# A nanobody against an SCP2 domain

A phenylalanine on one helix of the target, a eukaryotic SCP2 domain-containing protein, touches all three binding loops of the starting nanobody. Around it lies a mostly helical surface of nonpolar side chains mixed with polar ones. All structures and effects on binding described here are computed, and none has been tested by experiment.

Target sequence: MTLKNDAFPSSAAFDLISDSLSSSDAERKEAIQKGKAVLGFTLKNKEGKEDSWYIDLKDTGKVSKDVPKKVDVTLSLSDDDFGKLVSGKANAQKLFMSGKLKVKGAVTKATAVEPIFKKVQSKAKL

Starting binder: EVQLVESGGGVVQPGGSLRLSCAASGFTLAFSINYWYRQAAGIERELIASIDHDGTTNYVDSVKGRFTISRDNSENTMYLQMNSLRAEDTGLYYCASFVFGGAGSSSLFSLYWGQGTLVTVSS

Predicted starting complex, target first:
Amino acid sequence: MTLKNDAFPSSAAFDLISDSLSSSDAERKEAIQKGKAVLGFTLKNKEGKEDSWYIDLKDTGKVSKDVPKKVDVTLSLSDDDFGKLVSGKANAQKLFMSGKLKVKGAVTKATAVEPIFKKVQSKAKL
Amino acid sequence: EVQLVESGGGVVQPGGSLRLSCAASGFTLAFSINYWYRQAAGIERELIASIDHDGTTNYVDSVKGRFTISRDNSENTMYLQMNSLRAEDTGLYYCASFVFGGAGSSSLFSLYWGQGTLVTVSS
Repeated sequence: MTLKNDAFPSSAAFDLISDSLSSSDAERKEAIQKGKAVLGFTLKNKEGKEDSWYIDLKDTGKVSKDVPKKVDVTLSLSDDDFGKLVSGKANAQKLFMSGKLKVKGAVTKATAVEPIFKKVQSKAKL
Repeated sequence: EVQLVESGGGVVQPGGSLRLSCAASGFTLAFSINYWYRQAAGIERELIASIDHDGTTNYVDSVKGRFTISRDNSENTMYLQMNSLRAEDTGLYYCASFVFGGAGSSSLFSLYWGQGTLVTVSS
């Protein structure tokens, strides 16, 4: 399955997240139990174009480009900053304070993002 | 250590006013998204007001025009001014802060809660 959009190089992370969630039914169910949210991500590339990905941690435990019926919280940032955020190399407070990271919707549900990113960071594929 | 401490709750008659305070320590409110929630008996905690780092505020419809959230950055304290109180406003009021990076941790996002202050609106 290929969720990556080549115009957004950091979107490769969504394929890694999808692989992690599909690696076992137990892993998928745990992610749903802990997340309890549908997460949206809107990335902006250097040409000013936008694309979106969704992680359903409420019902399906799957990553999709199809717009869900309801999105609990959406993170919006540049493709480059997303890559840094996912890899643990970004200062989230600086991104927020400068307006480079916007969090909209049920903002407190964005805490579900960190365990998902940590799974990507810990994989030995790199 | 992170703390959020609410004060100012009490008993008030319908139509009355109360001002709630939430003093923060261990992190800076101005760098966070800050909230007031309330919880009536038998109901799940509900968001009622928010103030973002840039001062932008939002309210649920049931409190618009009656409640005002504000923040004093020099005192690291936020407030909820509650006017024209109604019986339906009775409940526990909690402040909460969504903090990027978390205080003293490597967490990406942290959510901190106060312990709550009781507001009772009765005649």

Numbering runs sequentially along each chain, with no antibody scheme. That phenylalanine is target F96, and it meets binder I33 in CDR1, H53 in CDR2 and F100 in CDR3. Each variant is made from the best design so far, called the template, and compared with it.

## CDR3 against the helices

When you put S to K at position 107 into the binder, predicted affinity holds about level. Binder S107 only grazes target E114, whereas the longer lysine lies against it. Opposite charges look attractive, but any benefit may be offset by the cost of restraining a flexible, well-hydrated side chain. The template keeps its serine.

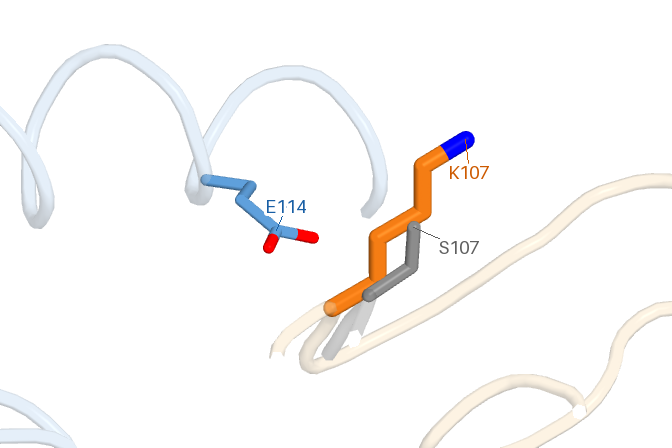
S to K at position 107 beside target E114, with the old side chain in gray, the new one in orange and the target in blue. In every panel, a dashed line is a polar contact in that particular model; a bond that most other predictions lack is treated as absent in the text.

Following F to V at position 109, the binder is predicted to bind far more weakly. Binder F109 sits among target L75, L101, A110, T111 and V113, a largely hydrophobic pocket. The variant cannot be placed reliably on the target, so its contacts are unknown, but valine is probably too short to fill the space of the ring. F109 stays.

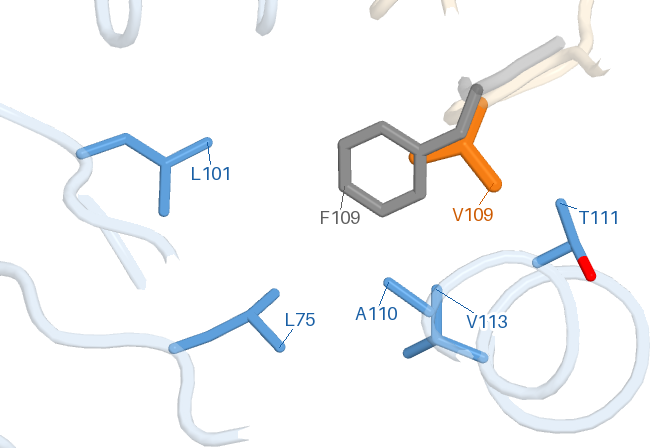
F to V at position 109, with target L75, L101, A110, T111 and V113.

As long as F to D at position 100 is included, the binder is expected to fall far short of the template. Binder F100 rests against target A92, Q93, F96, L101 and V103, and with aspartate no dependable complex emerges. A likely reason is that a small, charged group gives up the ring's broad contact and resists burial among nonpolar residues. The edit is dropped.

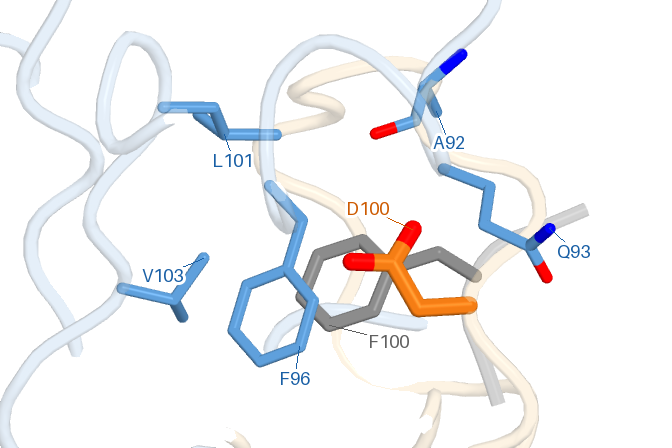
F to D at position 100, laid onto the template's pose, with target A92, Q93, F96, L101 and V103.

Adding F to L at position 98 and S to G at position 107 should, by prediction, make binding much weaker. Binder F98 covers target V107, T108, A110 and T111, while binder S107 hardly reaches target E114. The variant has no well-defined binding pose. Leucine offers less surface and glycine may loosen the loop, but this pair alone cannot separate the two effects. Neither edit is kept.

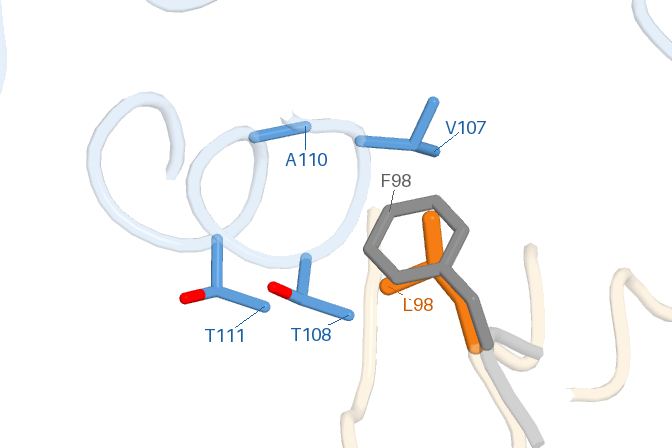
F to L at position 98, with target V107, T108, A110 and T111.

## The loops around target F96 and M97

With I to F at position 33, modelled binding drops sharply. Binder I33 fits against target F96 and V107, and the phenylalanine variant finds no convincing placement. Both side chains are hydrophobic, so shape is the likelier problem: a long, rigid ring may not fit where a compact, branched group does. The template retains I33.

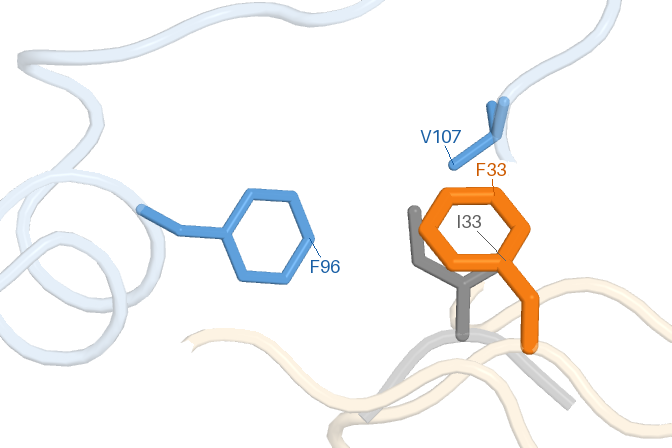
I to F at position 33, with target F96 and V107.

For F to W at position 31 together with L to K at position 108, the predicted interface is far worse than the template's. Binder F31 lies on target Q93 and M97. Binder L108 contacts target L85, E114 and F117, and also makes a backbone hydrogen bond to that glutamate. The variant's contacts cannot be read with confidence. Tryptophan may be too bulky, or lysine may bring charge too close to nonpolar residues, and both edits are discarded.

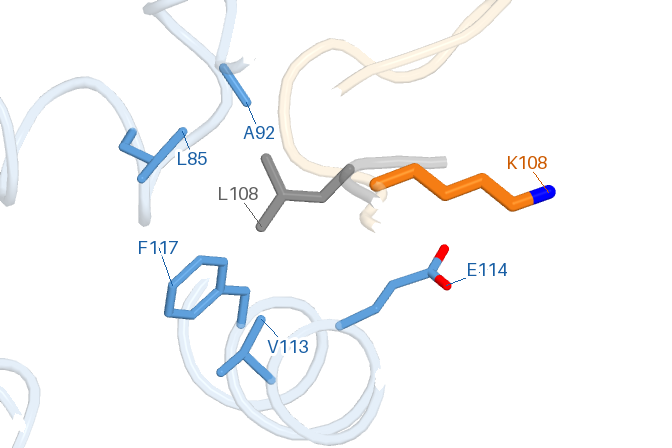
L to K at position 108, with target L85, A92, V113, E114 and F117.

When you put H to D at position 53 and F to M at position 100 into the binder, predicted affinity falls steeply. Binder H53 leans on target F96 and M97, and binder F100 touches the same phenylalanine from its own pocket. The variant thus removes two rings from around target F96, and it yields no trustworthy pose. Lost aromatic packing is a plausible cause, though neither edit can be singled out. The template is unchanged.

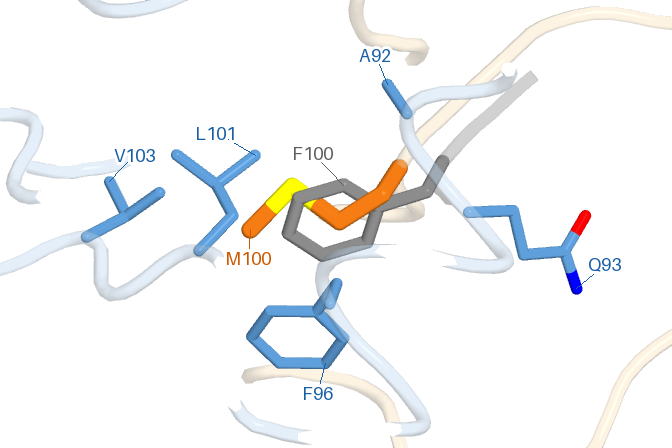
F to M at position 100, with target A92, Q93, F96, L101 and V103.

Following D to M at position 52 and F to L at position 98, the binder is predicted to bind more weakly. Binder D52 only brushes target F96, and methionine makes fuller contact with it. Binder L98, however, keeps only target V107 from the patch the ring covered. Backbone hydrogen bonds also appear from binder G101 to target A92 and Q93, and from binder S106 to target K118. These gains apparently fail to repay the lost packing, and the pair is set aside.

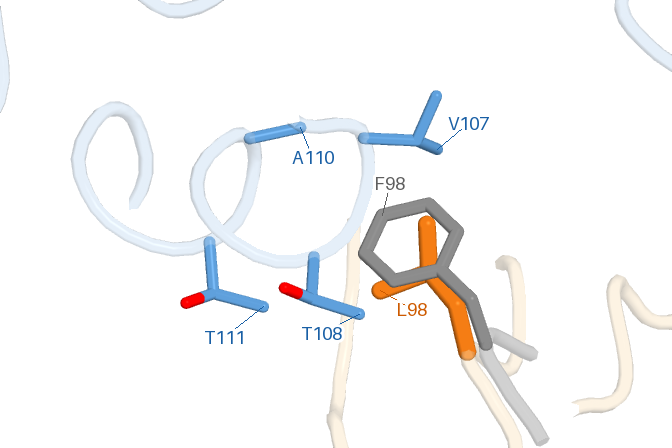
F to L at position 98, shown against target V107, T108, A110 and T111.

As long as D to R at position 52 is included, the binder is expected to outbind the template. Where the aspartate skims target F96, arginine reaches the backbone of target V103, in a strand, and forms a hydrogen bond. Its length and its donor groups probably suit a backbone partner that the short acid cannot use. R52 enters the template.

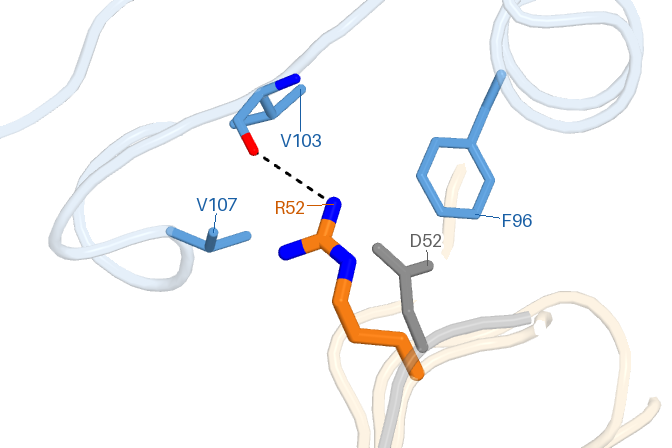
D to R at position 52, with target F96, V103 and V107.

## The middle of CDR3 and the CDR2 contact

Adding G to N at position 102 and S to Y at position 105 should make modelled binding tighter. Neither original residue has a lasting contact with the target. Binder N102 now lightly touches target A90, N91 and Q93, while binder Y105 still makes no steady contact. The clearer change is next door, where binder G101 gains backbone-to-backbone hydrogen bonds with target A92 and Q93. The edits may therefore act through the shape of the loop, and both are carried forward.

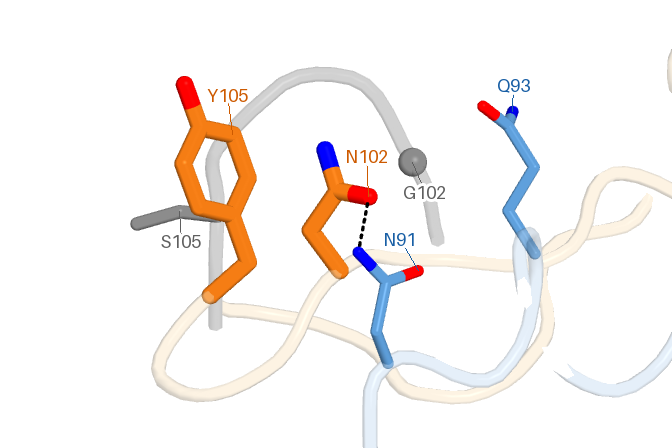
G to N at position 102 and S to Y at position 105, with the old binder laid onto the new pose beside target N91 and Q93.

With H to F at position 53, computed binding drops a long way. Phenylalanine contacts target F96 and M97 just as histidine does, but the hydrogen bond from binder R52 to target V103 disappears. The slightly larger, nonpolar ring may shift CDR2 enough to disturb its neighbour, which is a reason to look beyond the edited residue when reading a model. H53 remains.

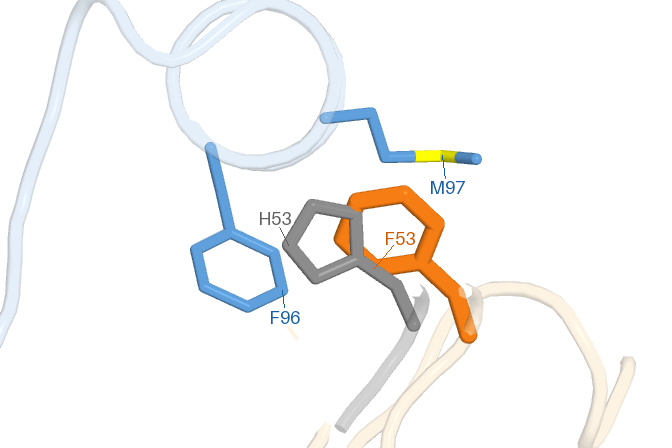
H to F at position 53, with target F96 and M97.

## The helical surface from target V107 to F117

For L to Y at position 108, the predicted interface is worse than the template's. Tyrosine preserves the packing with target L85, E114 and F117 and the backbone hydrogen bond to E114, and it adds a hydrogen bond to target Q121. The contacts do not explain the decline, and an extra hydrogen bond is evidently no guarantee of improvement. The template keeps L108.

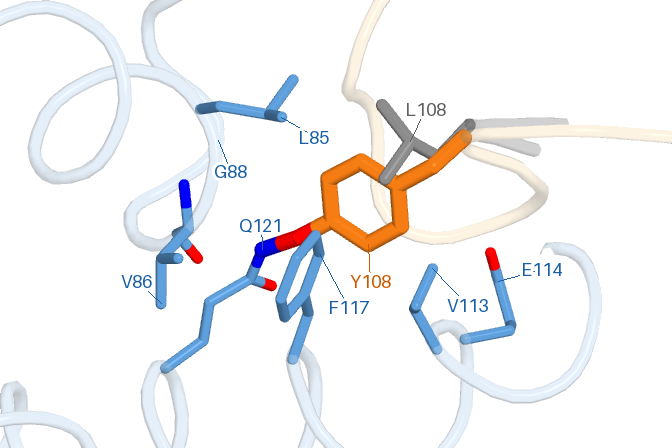
L to Y at position 108, with target residues including L85, E114, F117 and Q121.

When you put F to N at position 109 into the binder, predicted affinity falls heavily. The ring that sits between target L75, L101, A110, T111 and V113 gives way to a small amide, and no reliable pose results. Both nonpolar valine and polar asparagine fare badly here, suggesting that the pocket needs bulk and that hydrophobic character alone is insufficient. F109 is retained.

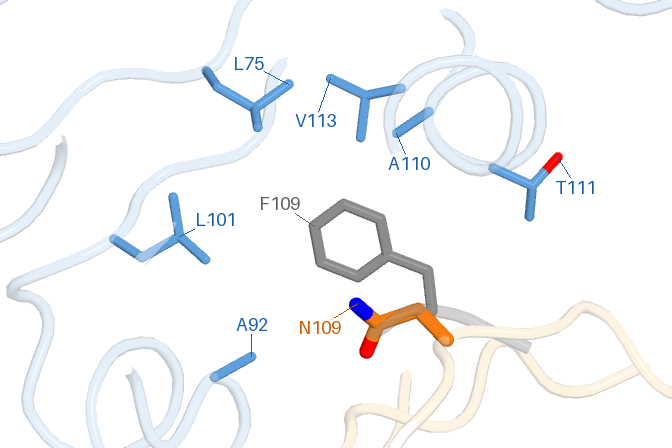
F to N at position 109, laid onto the template's pose, with target L75, A92, L101, A110, T111 and V113.

Following Y to N at position 35, the binder is predicted to hold the target more weakly. Binder Y35 presses against target T108, which the shorter asparagine scarcely reaches. Threonine is polar, but it has a methyl group that a ring can cover, and losing that cover probably accounts for the decline. Y35 stays.

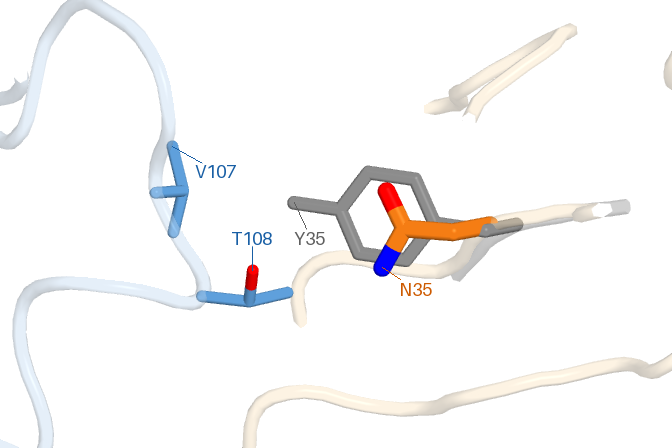
Y to N at position 35, with target V107 and T108.

As long as F to L at position 98 is included, this time alone, the binder is expected to trail the template by a wide margin. In this template the ring spans target V107, T108 and T111, whereas leucine reaches only V107. Binder L108 also loses its packing against target E114. The broad ring may help seat CDR3 along this surface, a reading consistent with both earlier pairs that contain the edit. F98 is kept.

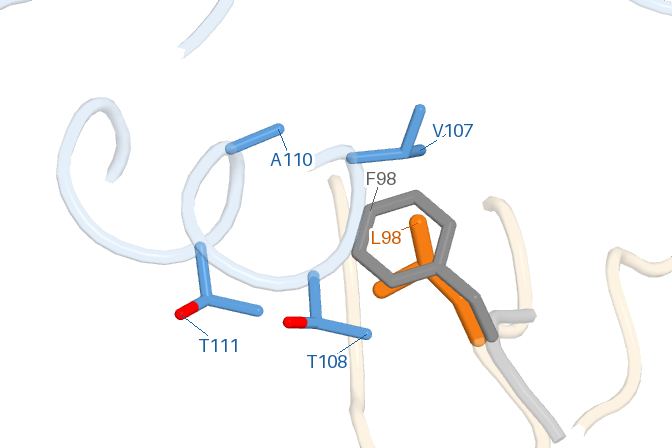
F to L at position 98, next to target V107, T108, A110 and T111.

## CDR3 along target G88 to M97

Adding G to K at position 104 should make binding tighter, according to the model. Binder G104 just grazes target G88, while the lysine lies against target K89. Two lysines cannot form a salt bridge, so they presumably meet through their hydrocarbon stems. Nearby, binder N102 gains a backbone hydrogen bond to target N91, and binder Y105 now rests on target G88 and hydrogen bonds with it, backbone to backbone. The whole segment seems to settle against the target loop, and K104 joins the template.

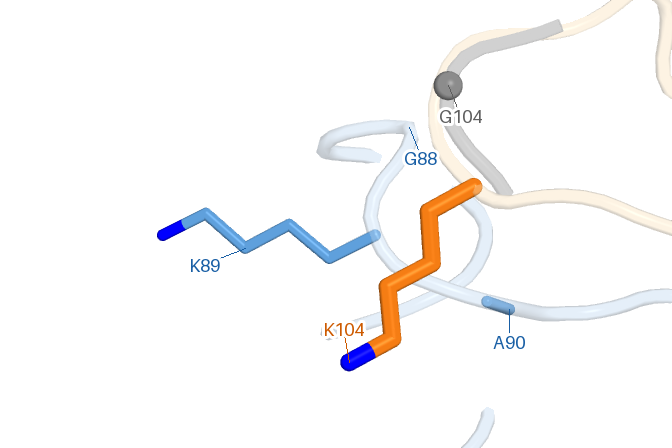
G to K at position 104, with target G88, K89 and A90.

With A to I at position 30 and F to T at position 100, modelled binding drops severely. Binder A30 has only a glancing contact with target M97, whereas binder F100 is surrounded by target A92, Q93, F96, L101 and V103. The variant gives no credible arrangement to inspect. Loss of the ring is the natural suspect, given the other variants at position 100, but crowding by isoleucine cannot be excluded. Neither edit is adopted.

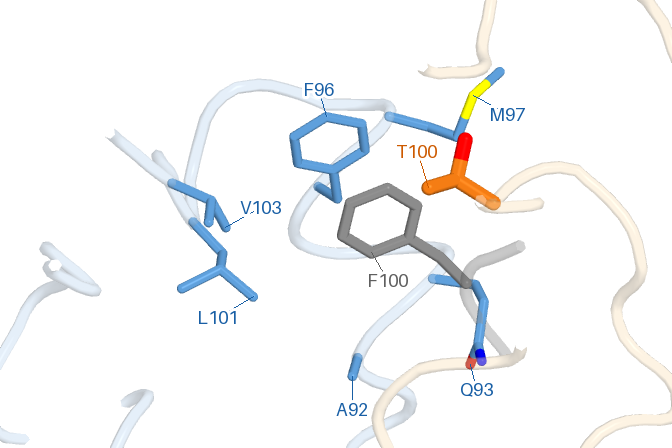
F to T at position 100, with target A92, Q93, F96, M97, L101 and V103.

For N to G at position 102, a return to the starting residue, the predicted interface is far worse than the template's. Binder N102 makes a backbone hydrogen bond to target N91 and lies against target Q93, while glycine holds no steady contact. Binder K104 also loses target K89, and binder Y105 loses both its packing and its hydrogen bond with target G88. This single edit shows that N102 matters in the current template, probably because it restrains a loop that glycine leaves flexible. The asparagine stays.

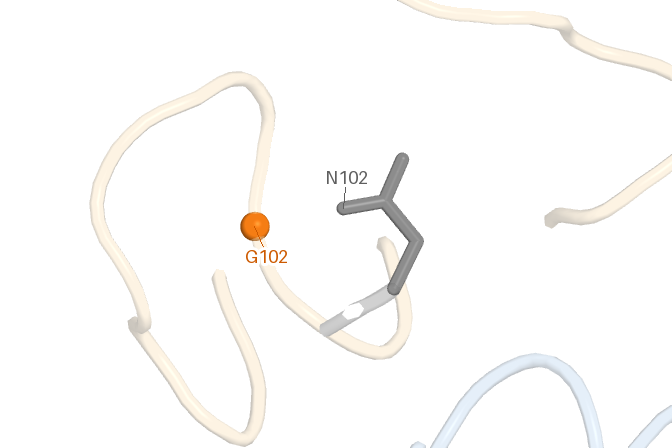
N to G at position 102, with the old binder laid onto the new pose.

## The whole interface

The best design carries D to R at position 52, G to N at position 102, G to K at position 104 and S to Y at position 105. It is predicted to bind far better than the starting nanobody, and its interface is modelled with confidence.

Final binder: EVQLVESGGGVVQPGGSLRLSCAASGFTLAFSINYWYRQAAGIERELIASIRHDGTTNYVDSVKGRFTISRDNSENTMYLQMNSLRAEDTGLYYCASFVFGNAKYSSLFSLYWGQGTLVTVSS

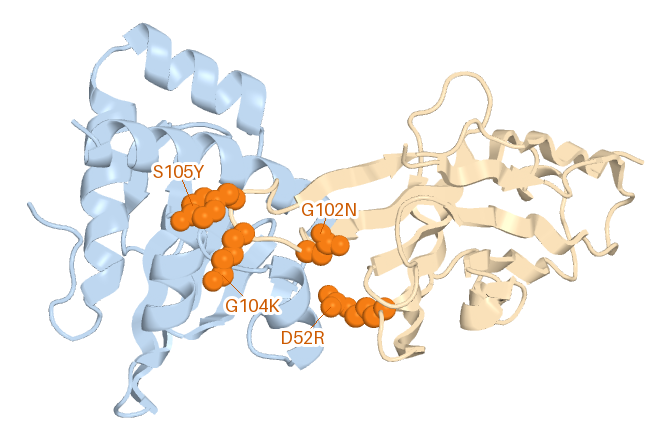
The whole final complex, with the target in pale blue, the binder in pale orange and the side chains that differ from the start as orange spheres.

The predictions favor a core of three binder phenylalanines: F98 over the target surface from V107 to T111, F100 beside target F96, and F109 in the pocket containing target L75 and L101. Around that core they favor a compact, branched residue at binder position 33, tyrosine at 35, histidine at 53 and leucine at 108.

The predicted gains come from building outward while that core stays intact, often through backbone hydrogen bonds. A long donor such as arginine at binder position 52 reaches target V103. Asparagine at binder position 102 and lysine at 104 appear to help lay CDR3 along target G88 to Q93. Binder Y105 takes part in that contact, although no variant isolates its contribution.

The edits to avoid, by these predictions, are smaller or polar replacements for the core rings, a short amide at binder position 35 and glycine at 102. Extra aromatic bulk is no general remedy either, since phenylalanine at binder position 33 or 53 and tyrosine at 108 all weaken predicted binding.